We began with a 93-residue minibinder set against a bacterial ABM domain-containing protein.

Starting design: DDDLELEGLSVEVELYDSGGVEIYIIKVTGKIKGTDSTISVEFIFLKKNLKEDETTKFVVYYPLDNDLKIYVFEFTVTNIGNVEFEASIEQVR

Target: MTGNASANAPVQVLLAGRTASLIRLTCKPGLRPALLDVLNNYLDRLGEEPGTELFTLSIDPDNDDLVWMYEVFANEDAQREHMQAPAVGEMLSLMQELLDGPPAVLRMMPLRLSLQETVLSDEFEL

Structure prediction before any mutation:
């Protein structure tokens, strides 16, 4: 009987020096699917912003009008470049008719990311 | 007296041009009295969508100072004209 589980160590990244944002989007009732389409189209262009190193998109499980995003930037310059990116401007312009108020942002200083290798293998094998 | 006291409020405005789309970022910051700690929220507005007297609110849960209490704050920002903003931060729990 061979040993088990030795190849499953998580990927560990120390994030000191990076910046992060937690963003709440509130959409008009019934328009969350349309907002998600705008956001997914933006995410298809994330390669234009190599300094935006992590981007997660989530829906709120208890409020059908809420979408949450968490973003990590390589540094403060990358965060400024993100706010100047043409794709971000297009995204923000398209979502205005879908939102019930402006995006709200909490700025954070991230410290550490741990990610299981199995997540990366399954998601990006194609 | 379980409430946190805020001793300062600031509103900062930044303008960005993102591919021809003009964006204002409004940062509302409160300083917690007796500490070096702050609480803050940013709001993102397109310049073309700014309306005088329009108010926006955002509620935040803050686990400050590791005292086993989670504080709840409501941030409010109102456009008072000429790209100027008034703000308030109220503890709601």
């Amino acid at each position: 009987m061979t040993g088990n589980a030795s190849a499953n160590a998580p990927v560990q990244v120390l994030l000191a020096g990076r910046t992060a944002s937690l963003i709440r989007l509130t959409c008009k009732p019934g328009l969350r699917p349309a907002l998600l389409d705008v956001l997914n189209n933006y995410l298809d262009r994330l390669g234009e912003e190599p300094g935006t190193e992590l981007f997660t998109l989530s829906i709120d499980p208890d409020n059908d009008d809420l979408v949450w995003m968490y973003e990590v930037f390589a540094n403060e310059d990358a965060q400024r470049e993100h706010m100047q990116a043409p794709a971000v401007g297009e995204m923000l312009s398209l979502m205005q008719e879908l939102l019930d108020g402006p995006p709200a942002v909490l700025r954070m200083m991230p410290l550490r990311l741990s990610l299981q290798e199995t997540v990366l293998s399954d998601e990006f094998e194609l | 007296d379980d409430d946190l006291e805020l001793e300062g409020l600031s509103v900062e405005v930044e303008l960005y041009d993102s591919g021809g789309v003009e964006i204002y970022i409004i940062k509302v910051t409160g300083k917690i009295k007796g500490t070096d700690s702050t609480i803050s929220v940013e709001f993102i507005f397109l310049k073309k969508n700014l309306k005088e007297d329009e108010t926006t609110k955002f509620v935040v849960y803050y686990p400050l100072d590791n005292d086993l209490k989670i504080y709840v704050f409501e941030f409010t920002v109102t456009n008072i004209g000429n790209v100027e903003f008034e703000a308030s931060i109220e503890q709601v729990r």

The binder's third strand paired with a target strand and the loop preceding it, through backbone hydrogen bonds from binder Glu42 to target Val105 and from binder Ile44 to target Pro103. On one side, the binder's first two strands met helical target residues, including Met83, Gln84 and Leu92. On the other, its fourth strand lay against target Arg24, Pro102, Ala104 and Leu106. All structures here were computed rather than measured, so every effect on binding is a prediction.

## Step 1: E42I and F43V

Both replacements fell in the binder's third strand, where Glu42 formed a salt bridge with target Arg107 and Phe43 rested on target Pro102 and Ala104. The modelled interface deteriorated sharply. No reliable binding arrangement emerged, perhaps because a charge pair and an aromatic surface went together, and the start remained the working design.

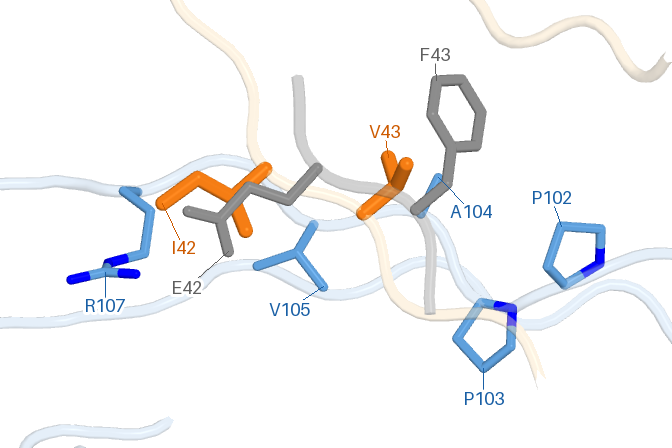
E42I and F43V overlaid on the earlier pose, with old side chains gray, new ones orange, and target residues, including Pro102, Ala104 and Arg107, blue. Here and below, any dashes link polar atoms that lie close in one sampled model; the text goes by what most predictions agree on, which may be fewer bonds.

## Step 2: D17P and L46Q

Binder Asp17, in the first strand, only grazed target Gln84, while the loop residue Leu46 leaned on target Leu92 and Gln96. A large predicted loss followed, leaving the binder's placement uncertain. Proline lacks a backbone amide hydrogen and may have disturbed the strand, though the pair could not establish that.

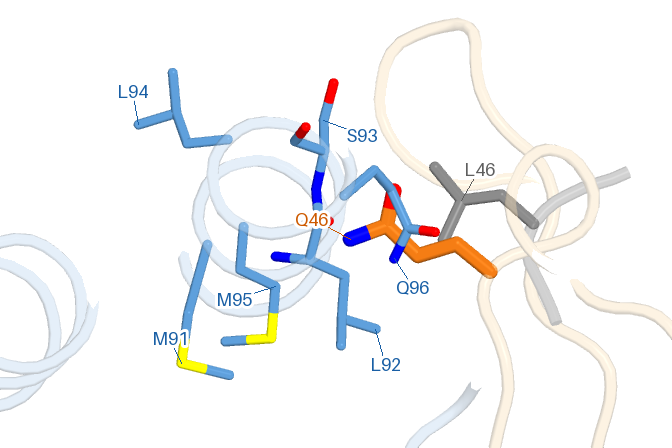
L46Q overlaid on the earlier pose, near target Leu92 and Gln96.

## Step 3: L46Q

This time only binder Leu46, lying against target Leu92 and Gln96, was replaced. The modelled interface deteriorated. Glutamine still touched target Leu92 and hydrogen-bonded to its backbone, but that apparently did not repay the loss of leucine's nonpolar surface. The milder setback suggested that proline had added to the damage in step 2.

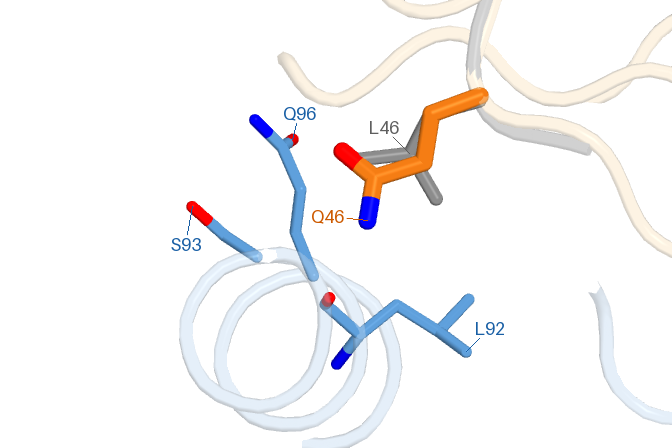
L46Q beside target Leu92, Ser93 and Gln96.

## Step 4: E42R and V60A

Binder Glu42 had paired with target Arg107, and Val60, in the fourth strand, had touched target Leu106. The predicted loss was large, and no convincing complex formed. Arginine facing arginine could repel, and alanine would cover less of the leucine; either might have been responsible.

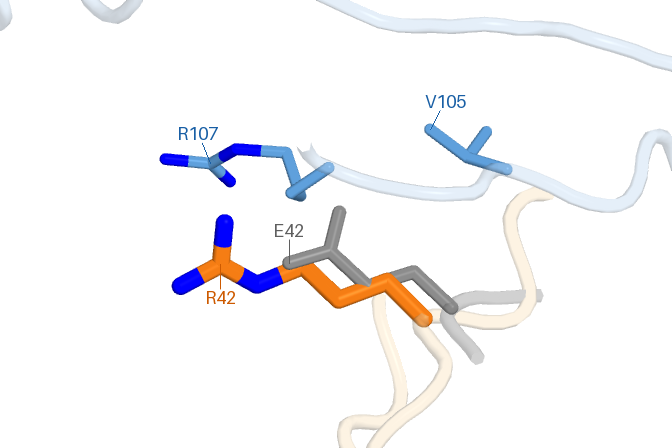
E42R overlaid on the earlier pose, near target Val105 and Arg107.

## Step 5: S18D and F43Y

In the binder's first strand, Ser18 hydrogen-bonded to the backbone of target Met83 and touched Gln84; binder Phe43 covered target Pro102 and Ala104. The modelled interface deteriorated badly, with no dependable fit. Aspartate might sit poorly beside a backbone carbonyl, or tyrosine's hydroxyl might not suit a nonpolar patch.

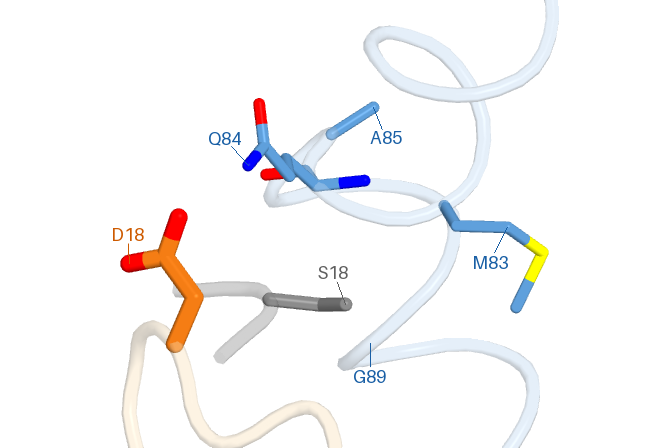
S18D overlaid on the earlier pose, near target Met83 and Gln84.

## Step 6: K47P

Lys47, in the binder loop after the third strand, had no consistent contact with the target. Replacing it brought a predicted gain, and K47P entered the working design. Proline itself only brushed target Gln96, but neighbouring binder Lys48 now lay against that residue, made a backbone hydrogen bond to it, and formed a salt bridge with target Glu97.

In exchange, binder Ile25, Val41 and Asn49 lost their respective contacts with target Met83, Leu106 and Gln96. Proline restricts the backbone, so it probably favored a loop shape that presented Lys48 to the helix.

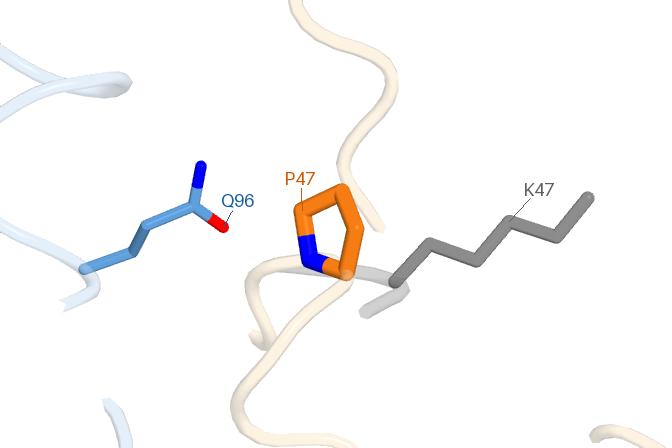
K47P near target Gln96, with the old binder overlaid on the new pose.

## Step 7: E42A and F43Y

The binder's third strand changed again, at Glu42, partner of target Arg107, and Phe43, over target Pro102 and Ala104. The result was a large predicted loss. The binder had no clear placement, although alanine can make the same backbone bond as glutamate. That pointed to the side chains, without saying which.

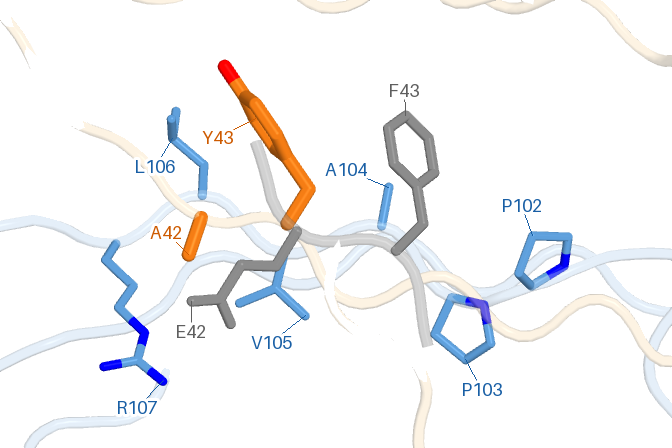
E42A and F43Y overlaid on the earlier pose, along target Pro102 through Arg107.

## Step 8: I44N

Binder Ile44 nestled against target Pro103 and Val105 while bonding to the Pro103 backbone. With asparagine there, the modelled interface deteriorated severely, and no trustworthy arrangement remained. Isoleucine favors strands and can shield backbone hydrogen bonds from water; a polar asparagine probably did neither job well.

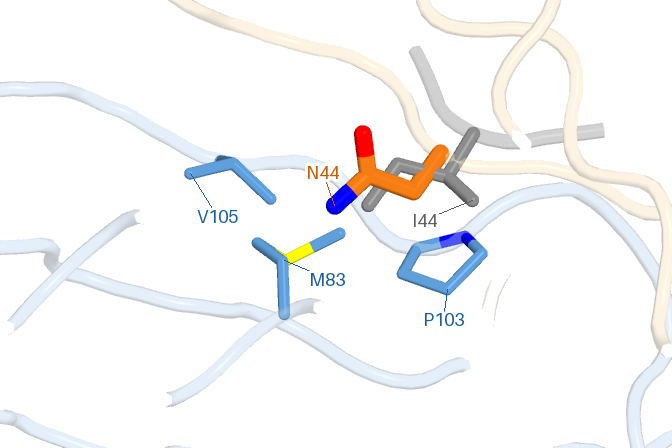
I44N among target Met83, Pro103 and Val105.

## Step 9: L46Q and V59E

Binder Leu46 still rested on target Leu92 and Gln96, whereas Val59, in the fourth strand, had no lasting target contact. The modelled interface improved, and both replacements were kept. Gln46 retained leucine's partners, Glu59 found no steady partner, and binder Asn49 gained a backbone hydrogen bond with target Gly101.

L46Q alone had been a predicted loss in step 3. The difference might have come from the adjacent Pro47, from Glu59, or from both.

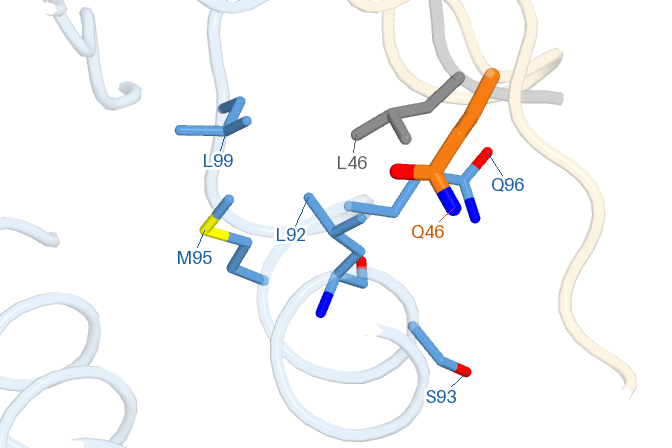
L46Q with target Leu92, Met95 and Gln96.

## Step 10: E42K and K48M

In the working design, Glu42 bonded to the backbone of target Val105 and touched Arg107, though without a salt bridge at this stage. Binder Lys48 engaged target Gln96 and Glu97. The pair produced a large predicted loss and no settled complex. Plausibly, it put a positive charge beside the target's arginine while removing a useful one beside its glutamate.

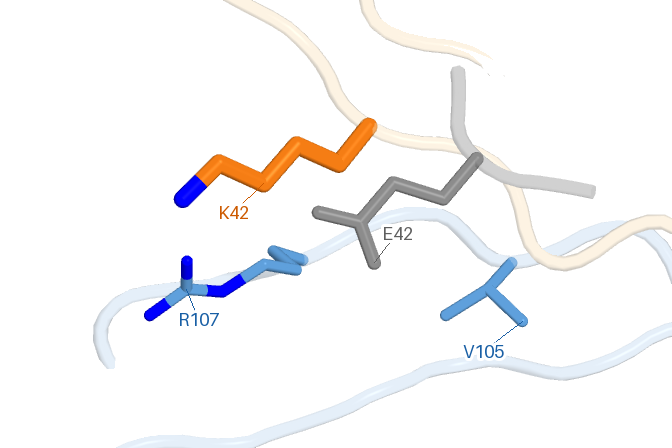
E42K overlaid on the earlier pose, near target Val105 and Arg107.

## Step 11: S18A

Binder Ser18 touched target Gln84 and hydrogen-bonded to the backbone of target Met83. Without its hydroxyl, the modelled interface deteriorated greatly. The binder could not be placed reliably, suggesting that this version of the design depended on that bond.

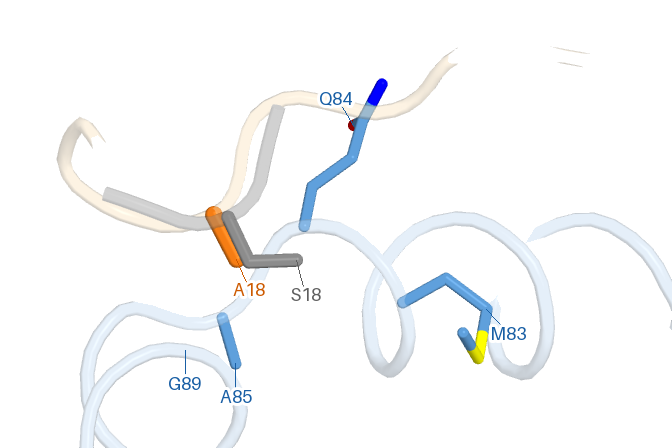
S18A beside target Met83 and Gln84.

## Step 12: D17N

Binder Asp17, in only glancing contact with target Gln84, became its neutral counterpart. A large predicted loss resulted, with no well-defined complex. The contacts did not explain it.

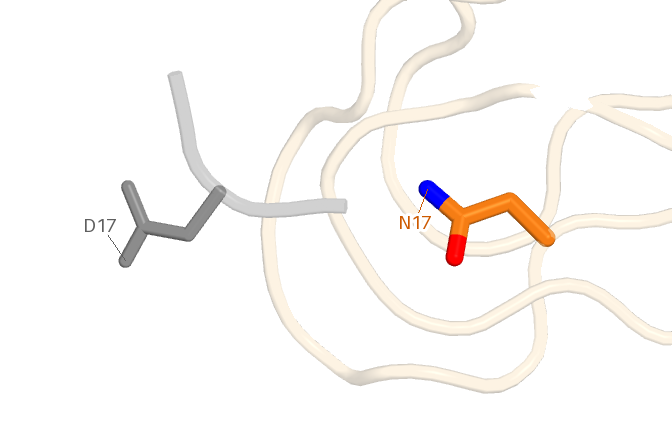
D17N overlaid on the earlier pose, with no target residue near enough to draw.

## Step 13: D17N and S18A

These first-strand replacements now came together, altering binder Asp17 near target Gln84 and binder Ser18 at the backbone of target Met83. Again the modelled interface deteriorated steeply. No credible fit appeared, so neither replacement rescued the other.

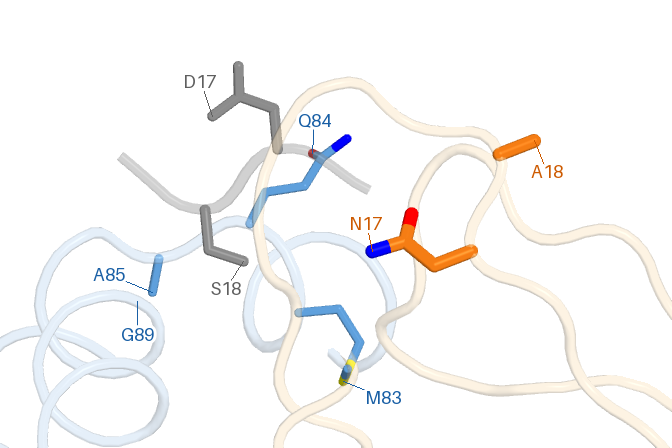
D17N and S18A overlaid on the earlier pose, near target Met83 and Gln84.

## Step 14: Y16F

Tyr16, in the binder's first strand, lay against target Met83. Removing its hydroxyl gave a large predicted loss and left the binding arrangement unresolved. Phenylalanine keeps the ring, and no hydrogen bond to the target had been evident, so the contacts offered no clear reason.

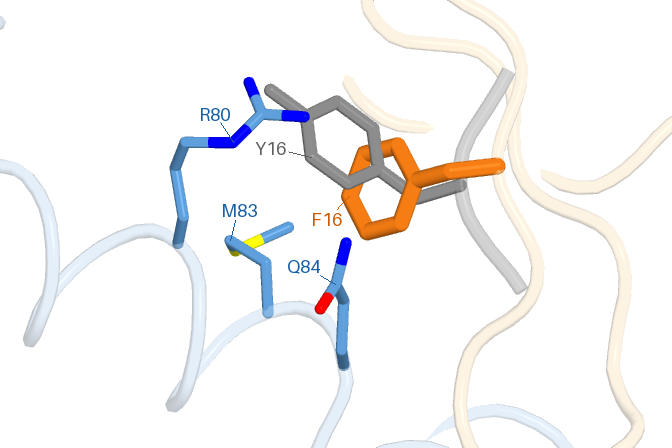
Y16F beside target Arg80, Met83 and Gln84.

## Step 15: S18A and S40Q

Binder Ser18 still bonded to target Met83, while Ser40, in the third strand, skimmed target Leu106. Together the replacements yielded a predicted gain and joined the working design. Ala18 touched target Gln84 without the hydrogen bond, and Gln40 lightly met target Leu106 and Arg107. Elsewhere, binder Ile25 regained target Met83, and binder Ile44 reached target Leu92.

Because S18A alone had fared so poorly in the same design, S40Q evidently made the difference. Its own contacts were slight, so it may have acted through a small shift that tightened nonpolar packing. It was never tried alone.

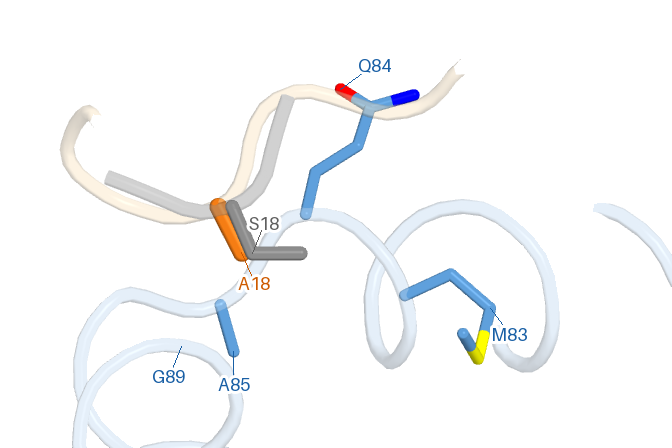
S18A near target Met83, Gln84 and Gly89.

## Step 16: D17N and F45V

Binder Asp17 grazed target Gln84, and Phe45, in the third strand, just reached target Pro102. The modelled interface deteriorated heavily, and the binder found no secure position. D17N had been damaging alone and might have sufficed here, leaving the effect of F45V unknown.

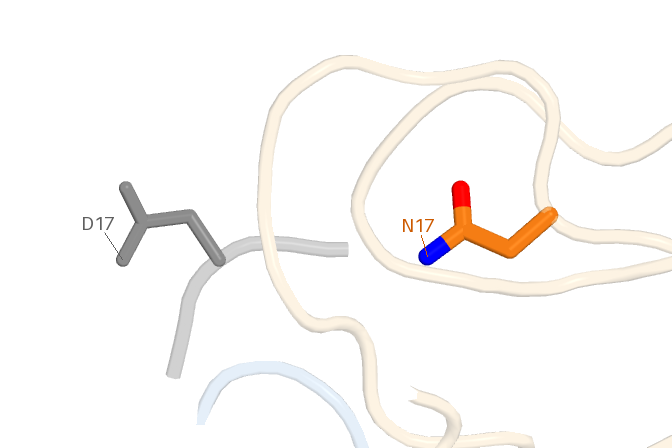
D17N overlaid on the earlier pose, without any target residue in drawing range.

## What the predictions favored

The best design came from step 15 and carried S18A, S40Q, L46Q, K47P and V59E. Its interface was modelled with confidence and represented a large predicted gain over the start.

Final design: DDDLELEGLSVEVELYDAGGVEIYIIKVTGKIKGTDSTIQVEFIFQPKNLKEDETTKFEVYYPLDNDLKIYVFEFTVTNIGNVEFEASIEQVR

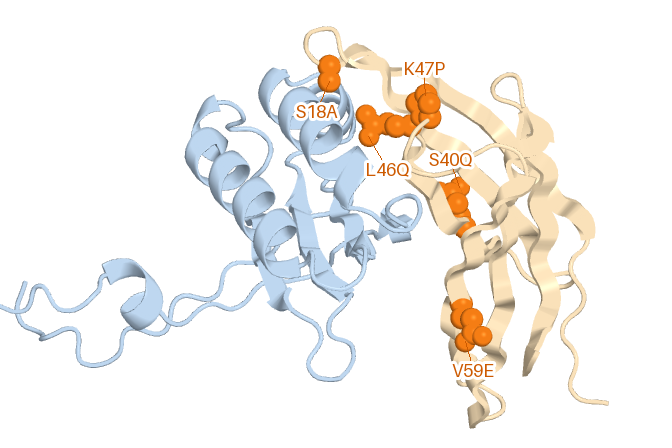
The final complex, with the target pale blue, the binder pale orange, and side chains changed from the start as orange spheres.

The predictions favored a binder strand paired with the backbone of target Pro103 and Val105. Along it, they preferred an acidic residue at 42 facing target Arg107, phenylalanine at 43 over target Pro102 and Ala104, and a branched nonpolar residue at 44. Only position 44 was tested alone, so the other two preferences were less certain.

Around that strand, binder Tyr16, Ile23 and Ile25 supplied nonpolar cover for target Met83 and Leu92, while binder Phe58 lay on target Arg24, Ala104 and Leu106. In the binder loop, the models favored proline at 47, with a positive Lys48 reaching target Glu97.

The predictions argued against a positive charge at binder position 42, asparagine at 44, and disturbing Tyr16, Asp17 or Phe43, even conservatively. Gln46 and Ala18 were favored only alongside other replacements, so neither should be copied without its context.